Changing a binder for an 8-oxo-dGTP diphosphatase, round by round

The target is 8-oxo-dGTP diphosphatase from Bacilli.

Target sequence: MRYEITELTNMVLVIDKKNNKVLVEDRKNQNWPGYTFPGGHIEEDESFTVAAQREVFEETGLHVHNLTLNGIKQFSMTINVRFMCLLYSTTEFSGSLKSSAEGKVFWMNLDDLLANNRLADGLADVVKIMTSPELSEVQYSGKNPKFY
Starting binder sequence: DDDKDDRNNVILSLIELKMALRGNSSPDTILEAIRAAAKALRAARERASGEDLEDFARLRREFDRRFGQ

Computed backbone of the complex, before any changes:
């Protein structure tokens, strides 16, 4: 029997179509600091969709709907431990922004985000998946991304 | 109307196109998304200079290969 321990996470690109901006979180945590999209860990027995909606609400105060699953970011962290991040997007949200202890949240121009010196490692690869209809996965071997 | 807004509009239009293609979208919604991306690419190319012009030309060729005639 073969299996591996998996760290299950998500990330949600929320788009404000009216203002042509995206929702950004400036994470302060020591493991992955910088500008990124809201997201977090999927809890035991939790629906992947519900987990993504919960994380956005907990971190930003927004209720999101009609999520699109665009692909997966994944890599082996150590022997027998796999990191997996489900990459969602949506244009449907309600509520008012409310920062949490995890970091400040704000709307930002996506091109400015991609050029920002505080851009979280690997987020450009996530946006590449989000913009590419032919792609559904990025796998890292060390520092090297491979897209599928 | 500057290069920054044009690139942002191209990127967002491509994201929304992918969402339409992956969602349960009507053919009309998909066609509208294709037309919006083409419009954003055309506008960006018309105003671009230097290396931005080459980037948008490359994106347009990839777009036309997939969604063009």
């Amino acid at each position: 029997m073969r299996y591996e321990i998996t760290e299950l996470t998500n990330m949600v690109l929320v788009i404000d179509k009216k203002n042509n901006k995206v929702l950004v979180e400036d994470r302060k945590n020591q493991n992955w600091p910088g500008y990124t999209f809201p997201g977090g860990h999927i809890e035991e027995d939790e629906s992947f969709t519900v987990a993504a909606q919960r994380e956005v609400f907990e971190e930003t105060g927004l209720h999101v709907h009609n999520l699109t699953l665009n692909g997966i970011k994944q890599f082996s962290m150590t022997i027998n431990v796999r990191f997996m991040c489900l990459l969602y997007s949506t244009t449907e949200f309600s509520g008012s922004l409310k920062s949490s202890a995890e970091g400040k949240v704000f709307w930002m121009n996506l091109d400015d985000l991609l050029a920002n010196n505080r851009l979280a490692d690997g987020l450009a690869d996530v946006v590449k998946i989000m913009t590419s209809p032919e792609l559904s996965e990025v796998q890292y071997s060390g520092k090297n991304p491979k897209f599928y | 109307d500057d290069d920054k807004d044009d690139r942002n509009n191209v990127i967002l239009s491509l994201i929304e196109l992918k969402m339409a293609l992956r969602g349960n979208s009507s053919p009309d919604t998909i066609l509208e998304a294709i037309r919006a991306a083409a419009k954003a690419l055309r506008a960006a190319r018309e105003r671009a200079s230097g290396e931005d012009l080459e980037d948008f030309a490359r994106l347009r060729r990839e777009f036309d290969r997939r969604f063009g005639q």

Every structure and every binding outcome described here comes from a computer model; none was measured in a laboratory.

1. Take K18, in the binder's first helix. Explain whether the K18->Y variant gains or loses affinity for the target compared with the best design so far, which here is the starting design.
Result: It is predicted to lose affinity, by a large margin, so K18 stays. In the starting design, the K18 side chain hydrogen-bonds to the backbone of the target's N70, I129, S132 and L135, and lies against N70, M130, S132 and P133. With tyrosine, the model finds no placement it trusts, so no new contacts can be read. A likely reason is that tyrosine lacks lysine's positive charge.

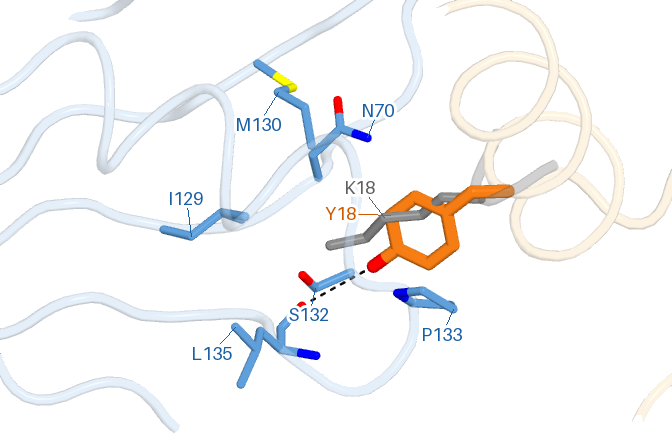
Close-up of K18->Y, with the old side chain gray, the new one orange, and the target's N70, I129, M130, S132, P133 and L135 blue. Dashes in these pictures mark polar contacts in a single prediction; the text follows the consensus of the predictions, so the two can differ.

2. Stay at the same position, but reverse the charge. Which direction does binding move with K18->E?
Result: Downward, and far downward, in the model's estimate; K18 is kept again. The same set of backbone hydrogen bonds is at stake, and once more the variant yields no pose firm enough to interpret. Glutamate is negative where lysine is positive, which probably suits this spot poorly.

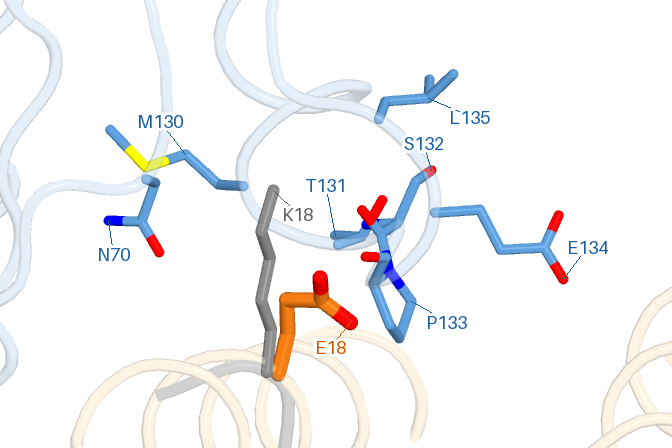
Close-up of K18->E, the variant laid onto the earlier design's pose, with the target's N70, M130, S132, P133, E134 and L135 among the residues drawn.

3. Now move towards the start of the same helix, to N8. Does N8->T reduce the binder's affinity for the target?
Result: Yes, the model expects a large reduction, and N8 remains. The asparagine side chain hydrogen-bonds to the backbone of the target's N20, L110 and D111, and also rests on N109. The threonine variant gives no reliable pose. Threonine is polar too, but it has a hydroxyl in place of the amide, and perhaps cannot replace all those bonds.

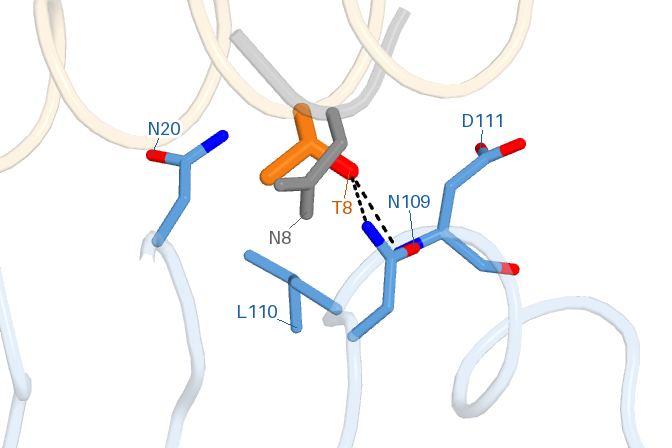
Close-up of N8->T, with the target's N20, N109, L110 and D111.

4. E16 is a charged residue in the middle of the first helix. Will E16->I let the binder engage the target more strongly?
Result: No, about as strongly, according to the prediction, so the change is not carried forward. E16 touches the target's K17 and forms a salt bridge with it. I16 gives up the salt bridge but still lies against K17. The greasy contact may make up for the lost charge pairing.

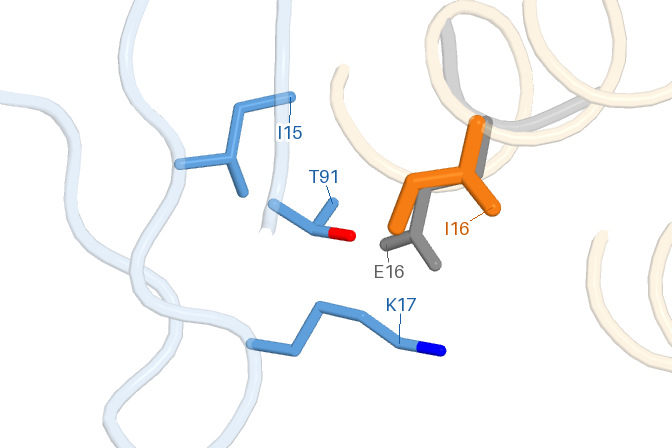
Close-up of E16->I, with the target's I15, K17 and T91.

5. One step back along the helix is the binder's I15, not to be confused with the target's own I15. Tell me whether the I15->W variant gains or loses affinity for the target.
Result: It loses affinity, and heavily, in the prediction; isoleucine stays. The binder's I15 nestles among the target's L13, I15, M130 and T131. For W15 the model offers no dependable placement. Tryptophan is greasy as well, so size is the likelier problem: it is much bulkier than isoleucine.

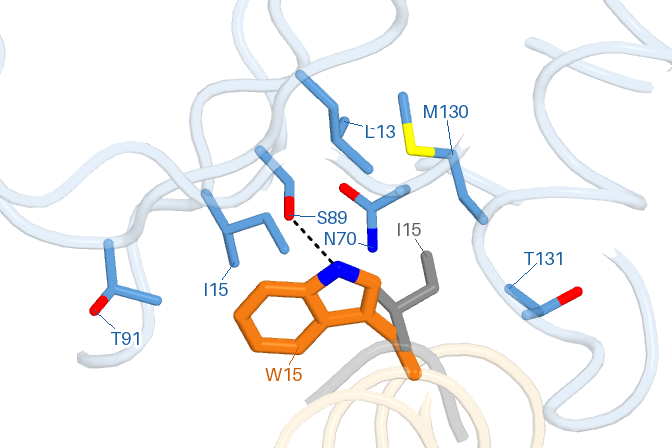
Close-up of I15->W, with the target's L13, I15, M130 and T131 among the residues drawn.

6. What if three greasy positions of the first helix change together? Explain whether the L12->F/L14->M/I15->T variant gains or loses affinity compared with the best design so far.
Result: It is predicted to lose affinity, again by a large margin, and all three changes are dropped. Before them, L12 sits against the target's N20 and L110, L14 against T131, and I15 against L13, I15, M130 and T131. No trustworthy pose replaces these contacts. Threonine is more polar than isoleucine, which may hurt, but the round cannot say which change does the damage.

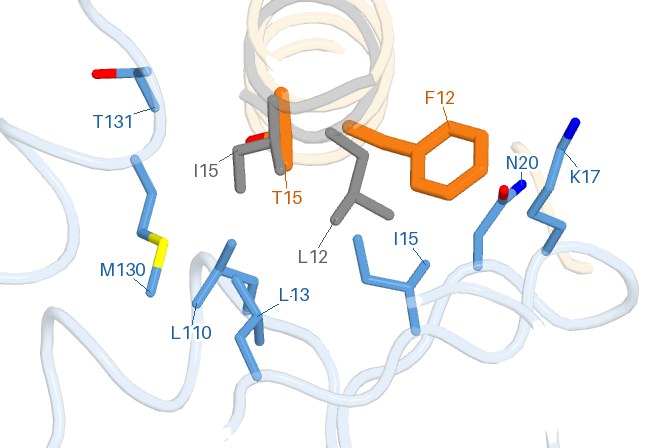
Close-up of I15->T and L12->F, the variant laid onto the earlier design's pose, with the target's L13, I15, N20, L110, M130 and T131 among the residues drawn.

7. Another trio reaches into the third helix. Which direction does binding move with L12->W/K18->M/R66->I?
Result: Sharply downward, the model predicts, so none is kept. L12 had its contacts with the target's N20 and L110, K18 its four backbone hydrogen bonds, and R66 no more than a glancing touch on P133 and E134. The variant's pose is too uncertain to compare. Methionine is uncharged, so losing K18 is a plausible contributor, though the three effects cannot be separated.

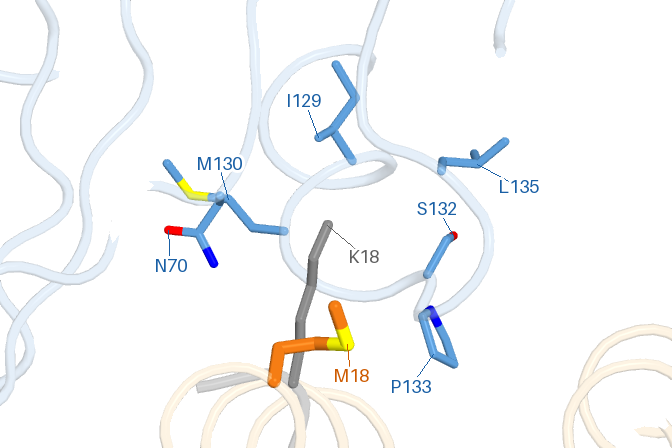
Close-up of K18->M, with the target's N70, I129, M130, S132, P133 and L135.

8. K4 lies near the beginning of the first helix. Does K4->S reduce the binder's affinity for the target?
Result: No, the prediction leaves it about as it is, and K4 stays for now. The lysine touches the target's D112 and makes a salt bridge with it; S4 merely grazes D111 and D112. Elsewhere, the binder's M19 loses its contact with T91. It seems that this salt bridge, for all its opposite charges, adds little.

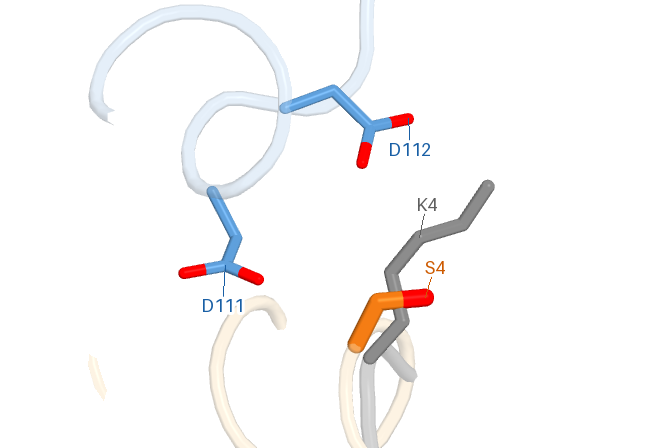
Close-up of K4->S, with the target's D111 and D112.

9. Next, three positions spread along the first helix. Will N8->S/M19->R/R22->K let the binder engage the target more strongly?
Result: No, far less strongly, by the model's reckoning, and all three are set aside. N8 had bonded to the backbone of the target's N20, L110 and D111; M19 had covered T68, S89, T90 and T91; R22 had bonded to the backbone of L69 and rested on N70. No pose for the variant is convincing. Putting a charge in place of greasy M19 may be costly, but the blame cannot be assigned.

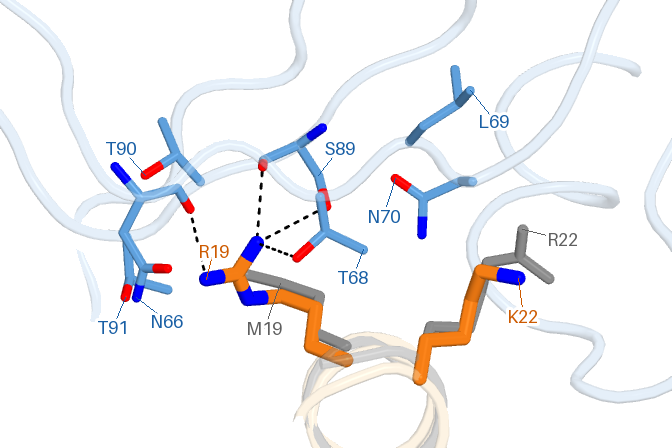
Close-up of M19->R and R22->K, with the target's T68, L69, N70, S89, T90 and T91 among the residues drawn.

10. Suppose the charges themselves are rearranged. Tell me whether the R7->E/K18->R/R22->E variant gains or loses affinity for the target.
Result: It loses affinity, with a large predicted drop, and the original residues remain. R7 had rested on the target's D111, while K18 and R22 had both bonded to the target's backbone. The variant has no pose worth reading. A negative E7 near negative D111 would be expected to repel it. K18->R keeps its positive charge, and this mixture does not show whether arginine could serve there.

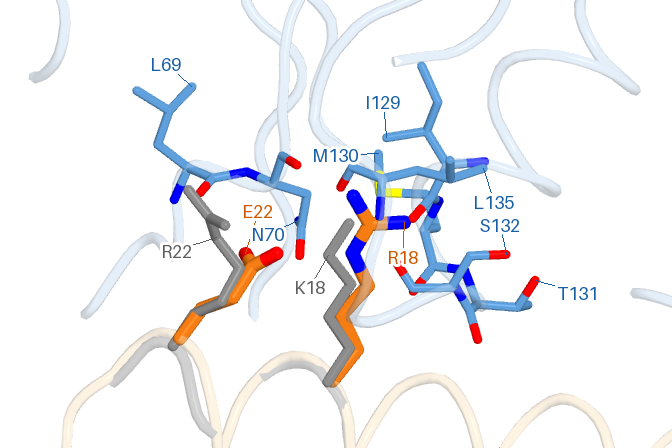
Close-up of K18->R and R22->E, the variant laid onto the earlier design's pose, with the target's L69, N70, I129, M130, S132 and L135 among the residues drawn.

11. Here are three changes that look milder on paper. Explain whether the L14->I/E16->D/F67->H variant gains or loses affinity compared with the best design so far.
Result: It is predicted to lose affinity, and by a lot, so nothing is carried forward. L14 had touched the target's T131, E16 had paired with K17, and F67, near the end of the third helix, had lain against P133. The model settles on no reliable pose. Histidine is more polar than phenylalanine, a possible weakness beside a proline, yet the three changes remain entangled.

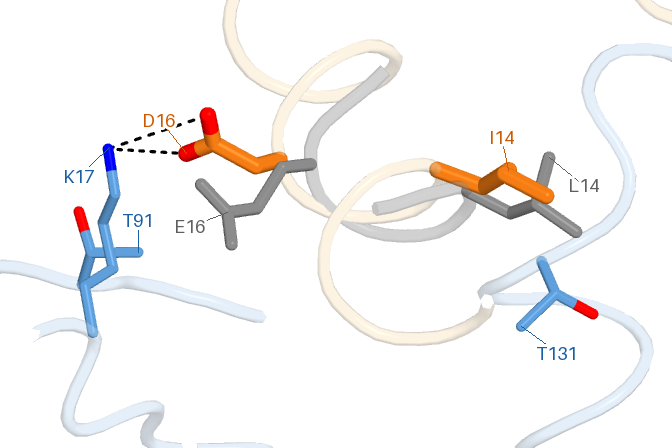
Close-up of E16->D and L14->I, with the target's K17, T91 and T131.

12. Now take F67 by itself. Which direction does binding move with F67->V?
Result: Downward, the model predicts, plainly though not drastically, and phenylalanine stays. F67 lies against the target's P133, whereas V67 keeps no lasting contact with the target. Valine is smaller and has no aromatic ring, which probably explains why it fails to cover the proline.

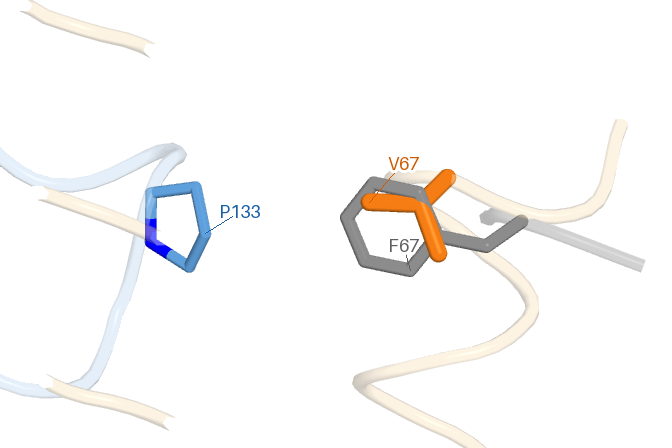
Close-up of F67->V, with the target's P133.

13. Return to position 4, this time with company. Does K4->S/D5->E/R58->K reduce the binder's affinity for the target?
Result: No, it is predicted to raise it, and all three changes enter the best design so far. S4 now hydrogen-bonds to the target's D111 and D112, where K4 had a salt bridge with D112. E5, like D5, just brushes N109, and position 58, in the third helix, has no steady contact before or after. Serine's small polar side chain seems to suit this acidic edge, but K4->S alone was neutral, so the gain belongs to the combination.

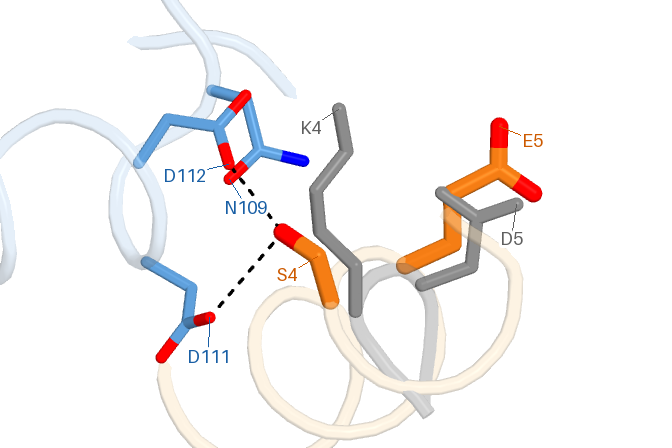
Close-up of K4->S and D5->E, with the target's N109, D111 and D112.

14. Keep those changes and look at D55 in the third helix. Will D55->N let the binder engage the target more strongly?
Result: Yes, more strongly, in the prediction, and N55 is carried forward. Yet neither D55 nor N55 holds a steady contact with the target, so the contacts do not explain the gain. The change does remove a negative charge, but whether that matters is left open.

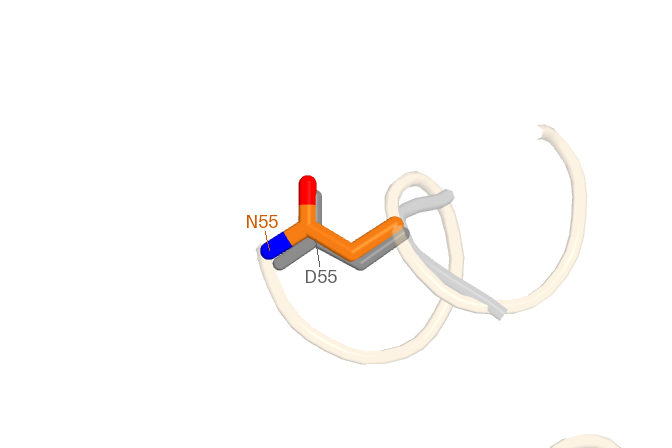
Close-up of D55->N, where no target residue is close enough to be drawn.

15. Nearby in the same helix is D52. Tell me whether the D52->Y variant gains or loses affinity for the target.
Result: It gains affinity, the model predicts, and Y52 joins the best design so far. D52 had no steady contact; Y52 lies against the target's T131. Around it, N55 now bonds to the backbone of T131, R22 to the backbone of P133, and L12 touches I15. In exchange, K18 loses its contacts with N70 and M130. The larger aromatic side chain probably helps by covering surface that aspartate left bare.

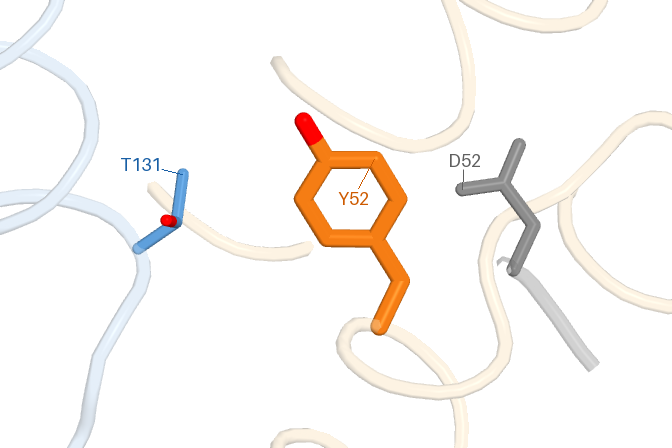
Close-up of D52->Y, the old binder laid onto the new pose, with the target's T131.

16. Finally, a trio spans all three helices. Explain whether the R22->K/P27->K/L59->F variant gains or loses affinity compared with the best design so far.
Result: It is predicted to gain affinity, and all three changes are kept. F59 lies against the target's T131 as well as P133, where L59 reached only P133. K22 gives up the bond to the backbone of P133 and rests on T68 instead, and K27, like P27, has no steady contact. L14 touches T131, K18 regains M130, and N55 meets S132. The bigger aromatic F59 may be part of the reason, but the round does not isolate it.

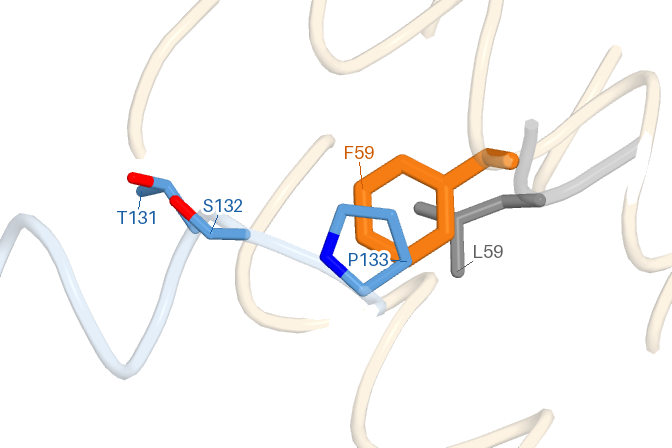
Close-up of L59->F, with the target's T131, S132 and P133.

The best design overall is this one, from round 16. It carries K4->S, D5->E, R22->K, P27->K, D52->Y, D55->N, R58->K and L59->F, and is predicted to bind far better than the starting design. Whether it binds in reality is unknown.

Final binder sequence: DDDSEDRNNVILSLIELKMALKGNSSKDTILEAIRAAAKALRAARERASGEYLENFAKFRREFDRRFGQ

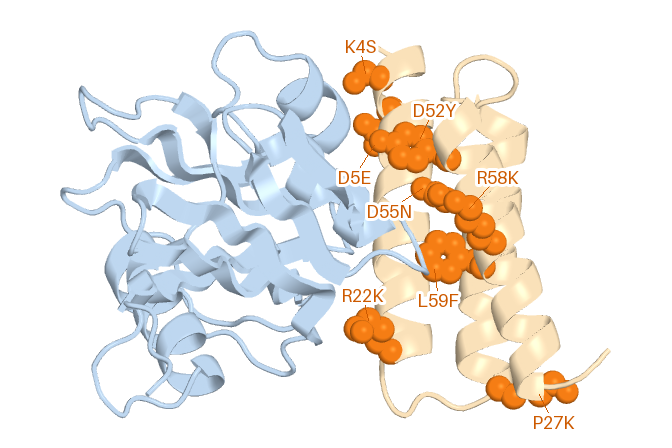
The whole final complex, target pale blue and binder pale orange, with the side chains that differ from the start shown as orange spheres.

So what does this target want from a binder? The predictions favor a first helix that carries most of the interface. At position 8 they favor asparagine, whose side chain bonds to the backbone of the target's N20, L110 and D111. At 18 they favor lysine: tyrosine and glutamate each fail alone, while methionine and arginine were tried only in mixtures. Position 15 wants a greasy side chain of moderate size, and tryptophan is too much. Leucines at 12 and 14 and methionine at 19 look worth keeping, though their replacements were never tested alone.

Other positions are more forgiving. E16 can become isoleucine at no predicted cost, and K4 can become serine. Lysine at 22 appears in both a failing and a winning mixture, so it is not a fault in itself.

On the third helix, the predictions favor aromatic side chains facing the target's T131 and P133: Y52 is supported on its own, F59 only in company, and F67 is better than valine. N55 also helps, for reasons not fully clear. In the final model, K58 pairs with E134 and R7 with D111, so positive charge seems welcome beside those acids. What the predictions advise against is removing the charge at 18, disturbing N8, or overfilling the space around I15.